The surface this nanobody covers on Cas2, a bacterial CRISPR-associated protein, is mostly one helical stretch, where acidic side chains sit among aromatics and leucines. A loop, a strand and an arginine from another helix complete the patch. Every structure here, and every gain, loss or tie, is calculated rather than measured.

The target is: MIVVVTRDVAPRFRGFLASCMLEIGPGIYTSPTMSKGVRDRVWNVLEEWFDLLGGGSILMTWKDTESPSYQGILTLGTPPVSIVAHDGIYLTRR

The starting nanobody is: QVQLVESGGGLVQPGGSLRLSCAASGFIGDVVRMGWYRQAPGKQRELVARFSKNRGIKYADSVKGRFTISGDNAKNTVYLQMNSLKPEDTAVYYCNALELLDEDTLEREEYWGQGTQVTVSS

Folding the sequences together gives this model.
């Protein structure tokens, strides 16, 4: 399961994500079966477009059995909460 | 016509310092990224340092703590302060910029300077 959450992004981000993921709420996209390779390619497009356009925020998270936290997290922009690593576990800081 | 002009290269002893400058002119759109790359003989060009309007500052691991990128908005100039120089830093250093020309189509243009030689040797 991969989840992508967008806030205040240019329309092309949501159009792209909707082409390969299910929008389950405004700016919220999921895919139960997306491979690591497809996930990495999706993220590369988001990074490239964000570098050019900026604005808002994007968060991607997935189950990562190879990490101590069992959770992968990638972000672009300024999310409303901070994510910090502590003893190999991701935590939020409000 | 956009031009990027590097200066400040030269010969320096190990442990020394240099400050590179890149003067930019002729942009008509939004400059979204500027930075420095380097290429040593027989190697591929590699990122040294950049700052991006939308993603902040990034350094290559090999230069973190020794090199500092900065800018002067009034002069369209970006600087690279290089401290604690090592022979491995010997390369041609290129200024790079990315200009976004159209937000709707993502039309953009990438520019390179002619390069400035940095040589670190005893």
């Amino acid at each position: 399961m991969i989840v992508v959450v967008t806030r205040d992004v240019a329309p092309r981000f949501r159009g792209f994500l909707a082409s390969c993921m299910l929008e389950i709420g405004p700016g919220i996209y999921t895919s139960p079966t997306m491979s690591k390779g497809v996930r990495d390619r999706v993220w590369n497009v988001l990074e490239e477009w964000f570098d050019l356009l900026g604005g808002g925020s994007i968060l991607m998270t997935w189950k990562d059995t190879e990490s101590p936290s069992y959770q992968g997290i990638l972000t672009l922009g300024t999310p409303p909460v901070s994510i910090v690593a502590h003893d190999g576990i991701y935590l939020t800081r409000r | 016509q956009v031009q990027l002009v590097e200066s400040g290269g030269g010969l320096v002893q190990p442990g020394g310092s240099l400050r590179l400058s890149c003067a930019a002119s002729g942009f008509i759109g939004d400059v979204v990224r500027m930075g420095w790359y380097r290429q040593a003989p027989g190697k591929q060009r590699e990122l040294v340092a950049r700052f991006s309007k939308n993603r902040g500052i990034k350094y290559a691991d090999s230069v973190k703590g020794r090199f500092t990128i900065s800018g002067d908005n009034a002069k369209n100039t970006v600087y690279l302060q290089m401290n604690s120089l090592k022979p491995e830093d010997t390369a041609v250093y290129y200024c790079n910029a990315l200009e976004l020309l159209d937000e709707d189509t993502l039309e953009r243009e990438e520019y390179w300077g002619q390069g400035t030689q940095v040589t670190v040797s005893s």

Numbering runs sequentially along each chain, without an antibody scheme. Each variant is built on the best design so far, the baseline, and compared with it.

We begin with Val32Lys in CDR1, where the valine only grazes the target's Asp51 and Leu52. This variant gives a predicted gain in affinity and becomes the baseline. Lys32 rests against Leu52, probably helped by its longer reach. The binder's Asn54 and Arg55 also engage the target's Phe50, and Arg55 pairs with Asp51, although the binder's Glu103 leaves Leu53.

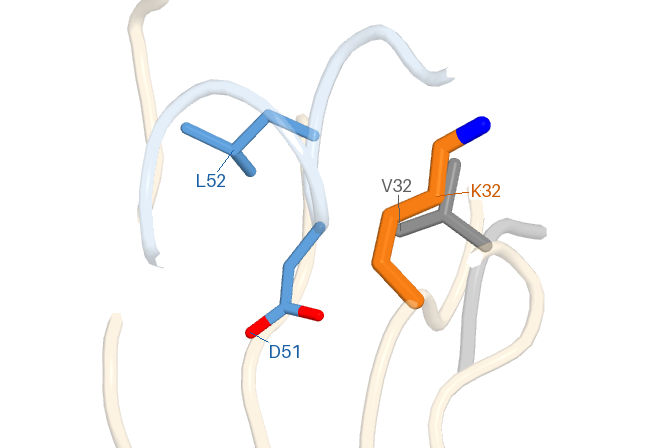
Val32Lys beside the target's Asp51 and Leu52, with the old side chain gray, the new one orange and target residues blue. Each close-up shows one of several predicted models, with close polar atoms joined by dashes; the text goes by what most predictions agree on, which may be fewer bonds.

Next door, Arg33Lys replaces an arginine that forms a salt bridge with the target's Asp51. When it is introduced, the modelled complex is about as tight as before, and the baseline stays. Lysine keeps the bridge, so either positive group seems to serve.

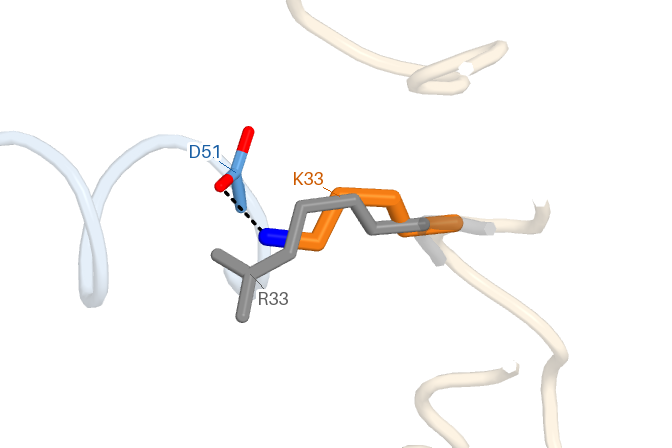
Arg33Lys with the target's Asp51.

Lys32Ile/Arg55Glu alters both the lysine on the target's Leu52 and a CDR2 arginine that bridges to Glu47 and Asp51 while lying against Phe50 and Leu76. Applied to this binder, the pair yields a looser predicted complex and is dropped. Ile32 touches Asp51 and Leu52, but the pose shifts, and Glu55 brings negative charge close to Glu47 and Asp51. Repulsion is plausible, though the edits cannot be separated.

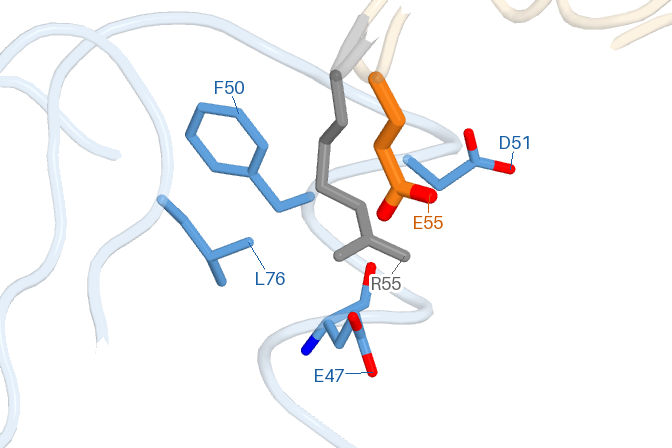
Arg55Glu among the target's Glu47, Phe50, Asp51 and Leu76.

Arg55Lys exchanges that same bridging arginine while keeping its charge. The variant shows a predicted loss of affinity. Lys55 touches the target's Asp51 and Leu76 but has no salt bridges or Phe50 contact, and the binder's Asn54 loses its hydrogen bond to the Phe50 backbone. Positive charge alone is apparently insufficient.

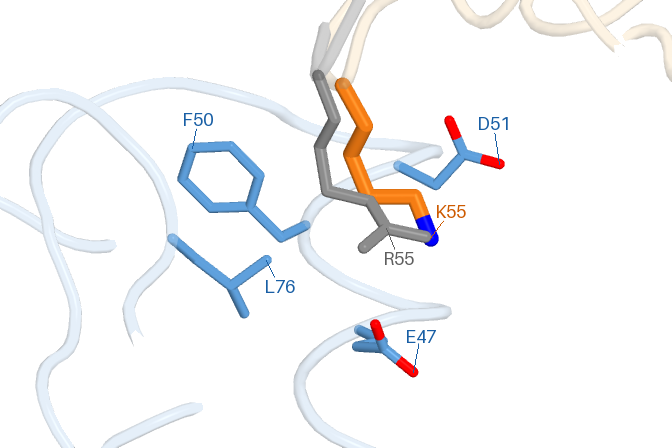
Arg55Lys with the target's Glu47, Phe50, Asp51 and Leu76.

Now take Asn54Thr/Arg108Leu. The CDR2 asparagine hydrogen-bonds to the target's backbone at Phe50 and Asp51 and touches Gly54; the CDR3 arginine pairs with Glu48 and leans on Leu52. With both edits introduced, the complex is predicted to be far weaker. No reliable placement of the binder emerges. Losing either set of polar interactions could be responsible.

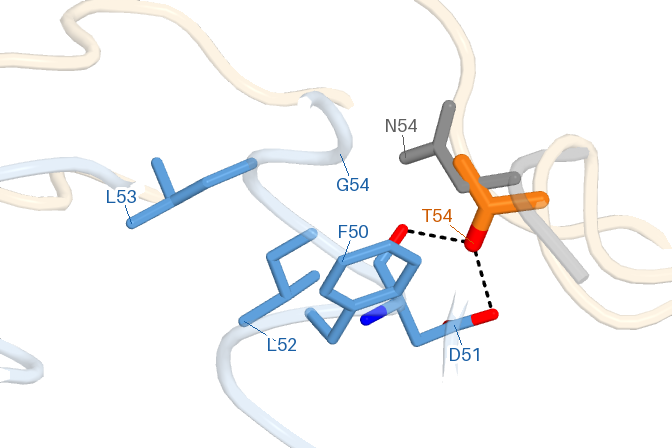
Asn54Thr beside the target's stretch from Phe50 to Gly54.

Lys32Phe puts an aromatic ring in place of the lysine resting on the target's Leu52. It yields a much looser binder in the prediction, with no trustworthy pose to inspect. Perhaps a bulky ring cannot fit where a slender, flexible chain does.

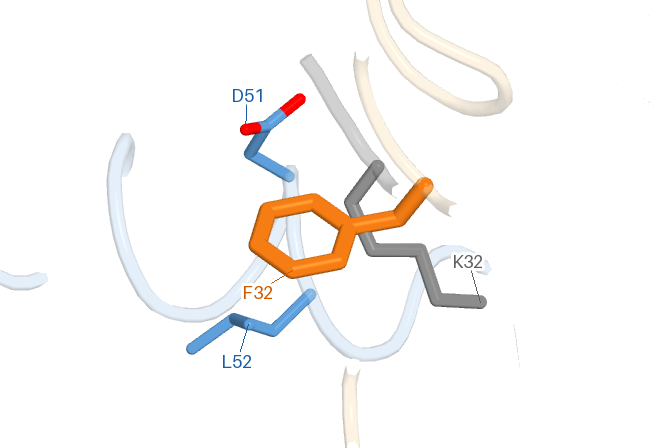
Lys32Phe near the target's Asp51 and Leu52.

In CDR3, Leu106Ile reshapes a leucine nestled against the target's Arg12, Trp49, Leu52 and Leu53. Predicted affinity is about level, so leucine stays. Isoleucine retains only Arg12 and Leu53, suggesting some tolerance in how this hydrophobic spot is filled.

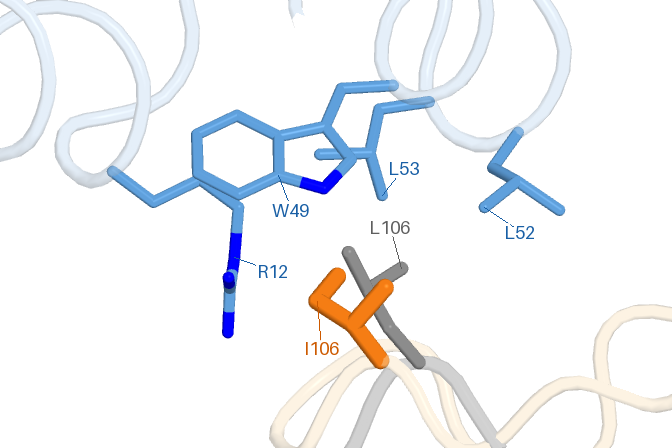
Leu106Ile among the target's Arg12, Trp49, Leu52 and Leu53.

Arg55Leu removes the charge that pairs with the target's Glu47 and Asp51, shortening a side chain that also meets Phe50 and Leu76. When it is introduced, the computed complex is tighter, and we have a new baseline. Leu55 lies against Glu47, Phe50 and Asp51. Nonpolar packing that includes Phe50 seems to outweigh the salt bridges, which may be worth little when competing with water.

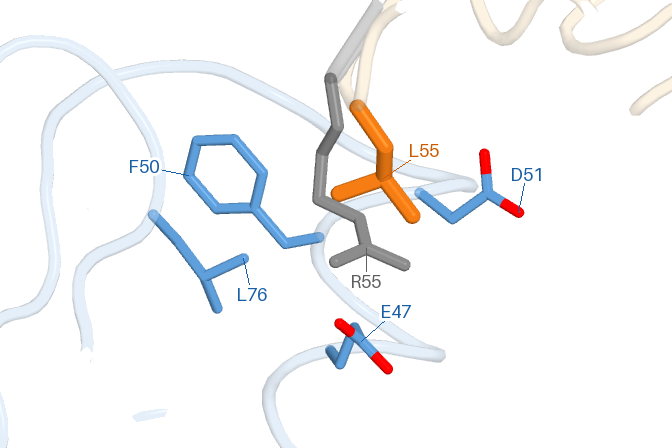
Arg55Leu with the target's Glu47, Phe50, Asp51 and Leu76.

Thr105Tyr enlarges a CDR3 residue that just brushes the target's Arg12. It yields a binder predicted to match the baseline, and is not kept. The tyrosine finds no lasting contact, so its extra surface probably goes unused.

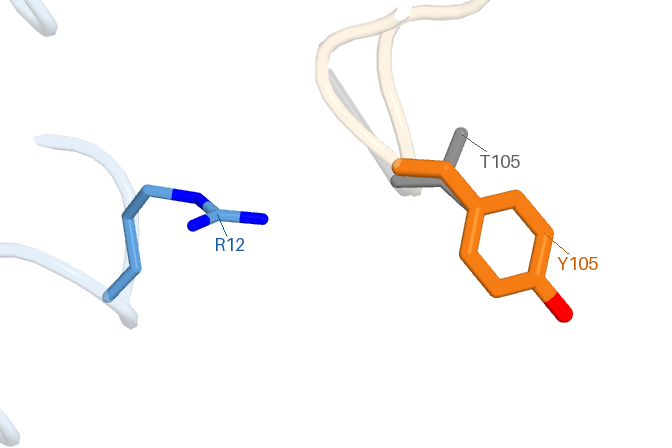
Thr105Tyr near the target's Arg12.

Leu55Ile moves the branch point of the side chain lying on the target's Glu47, Phe50 and Asp51. This variant loses predicted affinity. Isoleucine keeps Glu47 and Asp51 but trades Phe50 for Leu76. Lysine and glutamate also missed Phe50, which suggests that reaching it matters more than hydrophobicity alone.

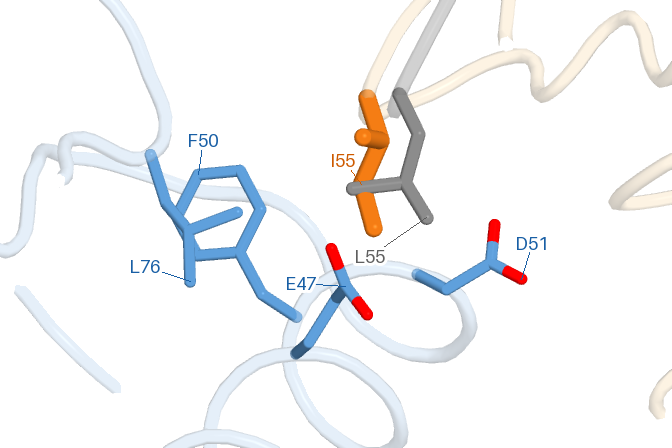
Leu55Ile with the target's Glu47, Phe50, Asp51 and Leu76.

Arg33His/Glu109Ile replaces the arginine bridging to the target's Asp51 and a CDR3 glutamate with no persistent target contact. With these introduced, the complex is predicted to be tighter, and both enter the baseline. His33 hydrogen-bonds to Asp51, while Ile109 also stays clear of the target. The compact histidine may fit better, or removing a negative charge may help near this acidic surface; this variant cannot tell us which.

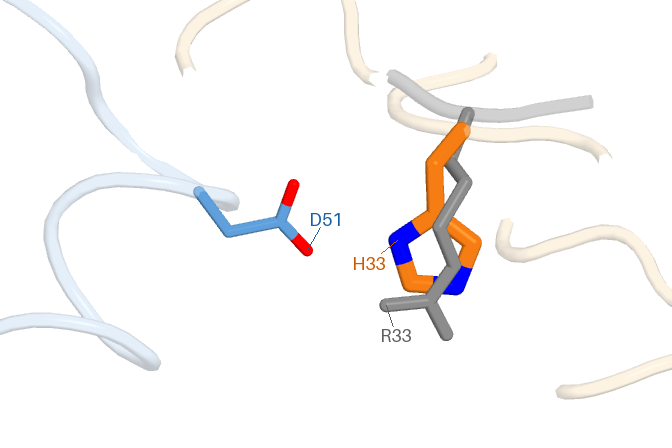
Arg33His with the target's Asp51.

Asn54Val/Leu106Asp changes the asparagine bonded to the target's backbone and the leucine against Arg12, Trp49, Leu52 and Leu53. Together they yield a far looser predicted binder, with no dependable pose. Valine's side chain cannot hydrogen-bond, and aspartate brings charge to a largely greasy spot, so either could be costly.

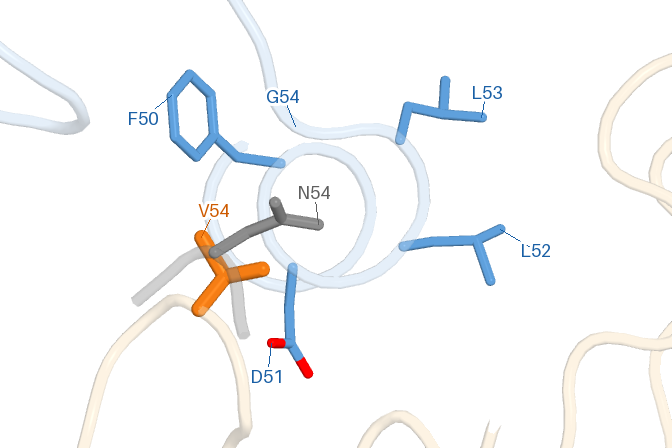
Asn54Val beside the target's residues from Phe50 to Gly54.

Asp104Asn neutralizes a CDR3 residue whose backbone hydrogen-bonds to the target's Arg12. The variant is at parity in predicted affinity, and aspartate stays. The bond survives, as we might expect when the side chain is not the part making it.

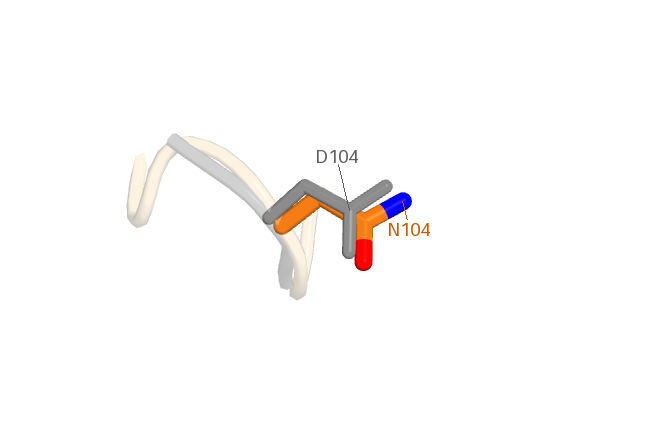
Asp104Asn, with no target residue close enough to be drawn.

Asn54Leu/Leu100Ile again replaces the backbone-binding asparagine, along with a CDR3 leucine on the target's Leu52. When the pair is introduced, the modelled complex is much weaker and cannot be placed with confidence. Every variant lacking Asn54 behaves this way, which points toward its hydrogen bonds, although each carries a second edit.

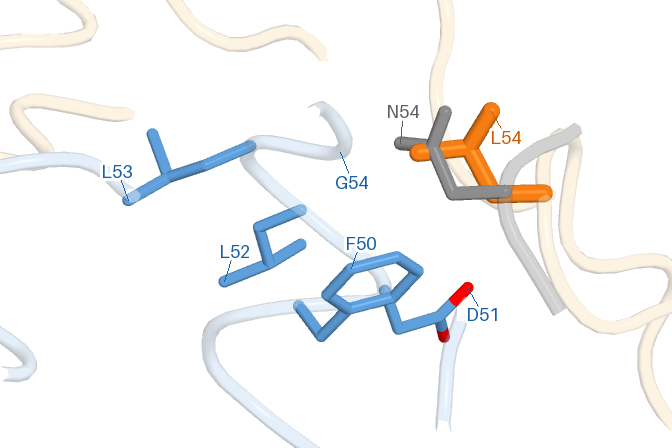
Asn54Leu beside the target's Phe50, Asp51, Leu52, Leu53 and Gly54.

Arg108Asp reverses the charge that pairs with the target's Glu48, on a side chain that also leans on Leu52. It yields a looser binder by prediction. Asp108 has no salt bridge and hardly reaches Leu52, so both charge and length probably count.

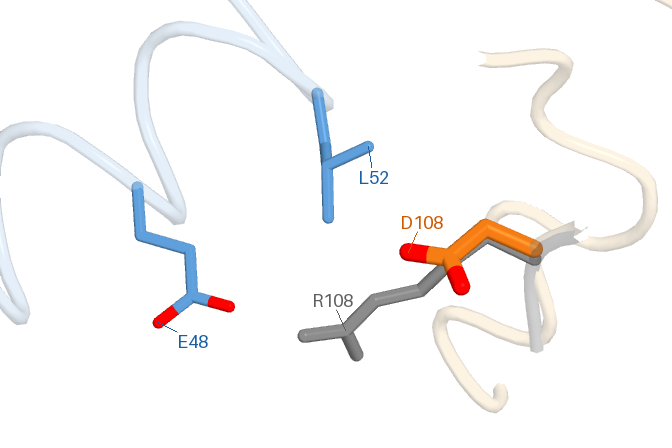
Arg108Asp with the target's Glu48 and Leu52.

His33Lys replaces the histidine hydrogen-bonded to the target's Asp51. This variant shows a predicted affinity loss, and histidine stays. Lysine forms a salt bridge with Asp51, but the binder's Leu98 comes off Leu52. Since lysine earlier matched arginine, histidine likely contributed to the gain it shared with Glu109Ile, perhaps by letting its neighbors pack better.

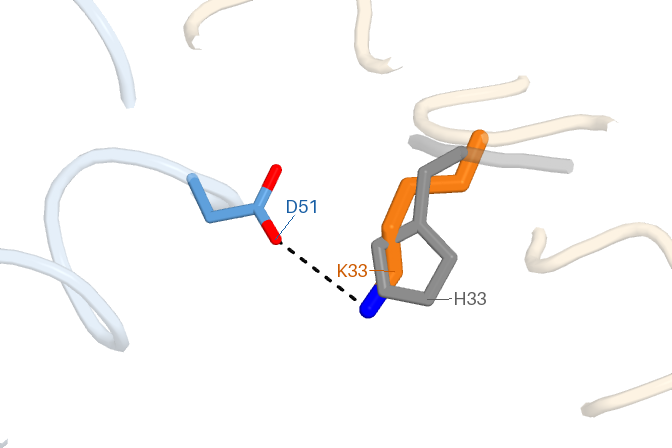
His33Lys with the target's Asp51.

The best design overall carries Val32Lys/Arg33His/Arg55Leu/Glu109Ile. It is predicted to bind far more tightly than the start, with moderate confidence in its modelled interface, where Lys32 also hydrogen-bonds to the target's Leu52 backbone.

Its sequence is: QVQLVESGGGLVQPGGSLRLSCAASGFIGDVKHMGWYRQAPGKQRELVARFSKNLGIKYADSVKGRFTISGDNAKNTVYLQMNSLKPEDTAVYYCNALELLDEDTLERIEYWGQGTQVTVSS

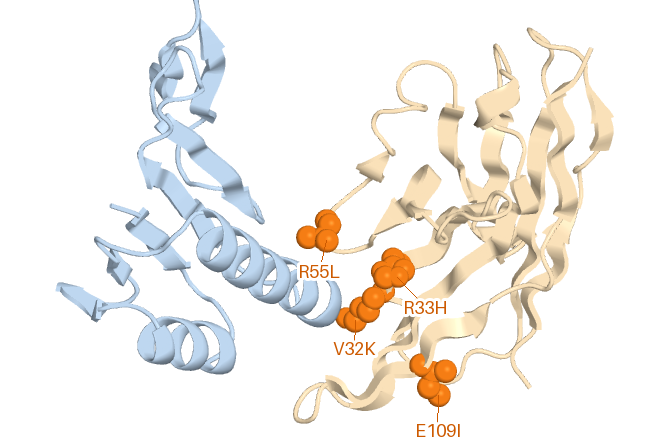
The whole final complex, with the target pale blue, the binder pale orange and side chains that differ from the start as orange spheres.

So what does this target want? The predictions favor a binder organized around its Asp51 and Leu52. Asp51 takes hydrogen bonds from the binder's His33 and Ser52, while Asn54 holds the adjacent backbone and seems best preserved. Leu52 is covered by the binder's Lys32, Leu98, Leu100, Leu106 and Arg108. Position 55 favors a leucine that reaches the target's Phe50, position 106 accepts leucine or isoleucine, and position 108 favors a long, positive side chain facing Glu48. The side chains tried at 104 and 105 make little difference.

The predictions argue against an aromatic ring at 32, lysine or isoleucine at 55, and acidic residues facing the target's carboxylates. They also caution against adding positive charge simply because the patch is acidic: at 33 and 55, side chains without a salt bridge come out ahead.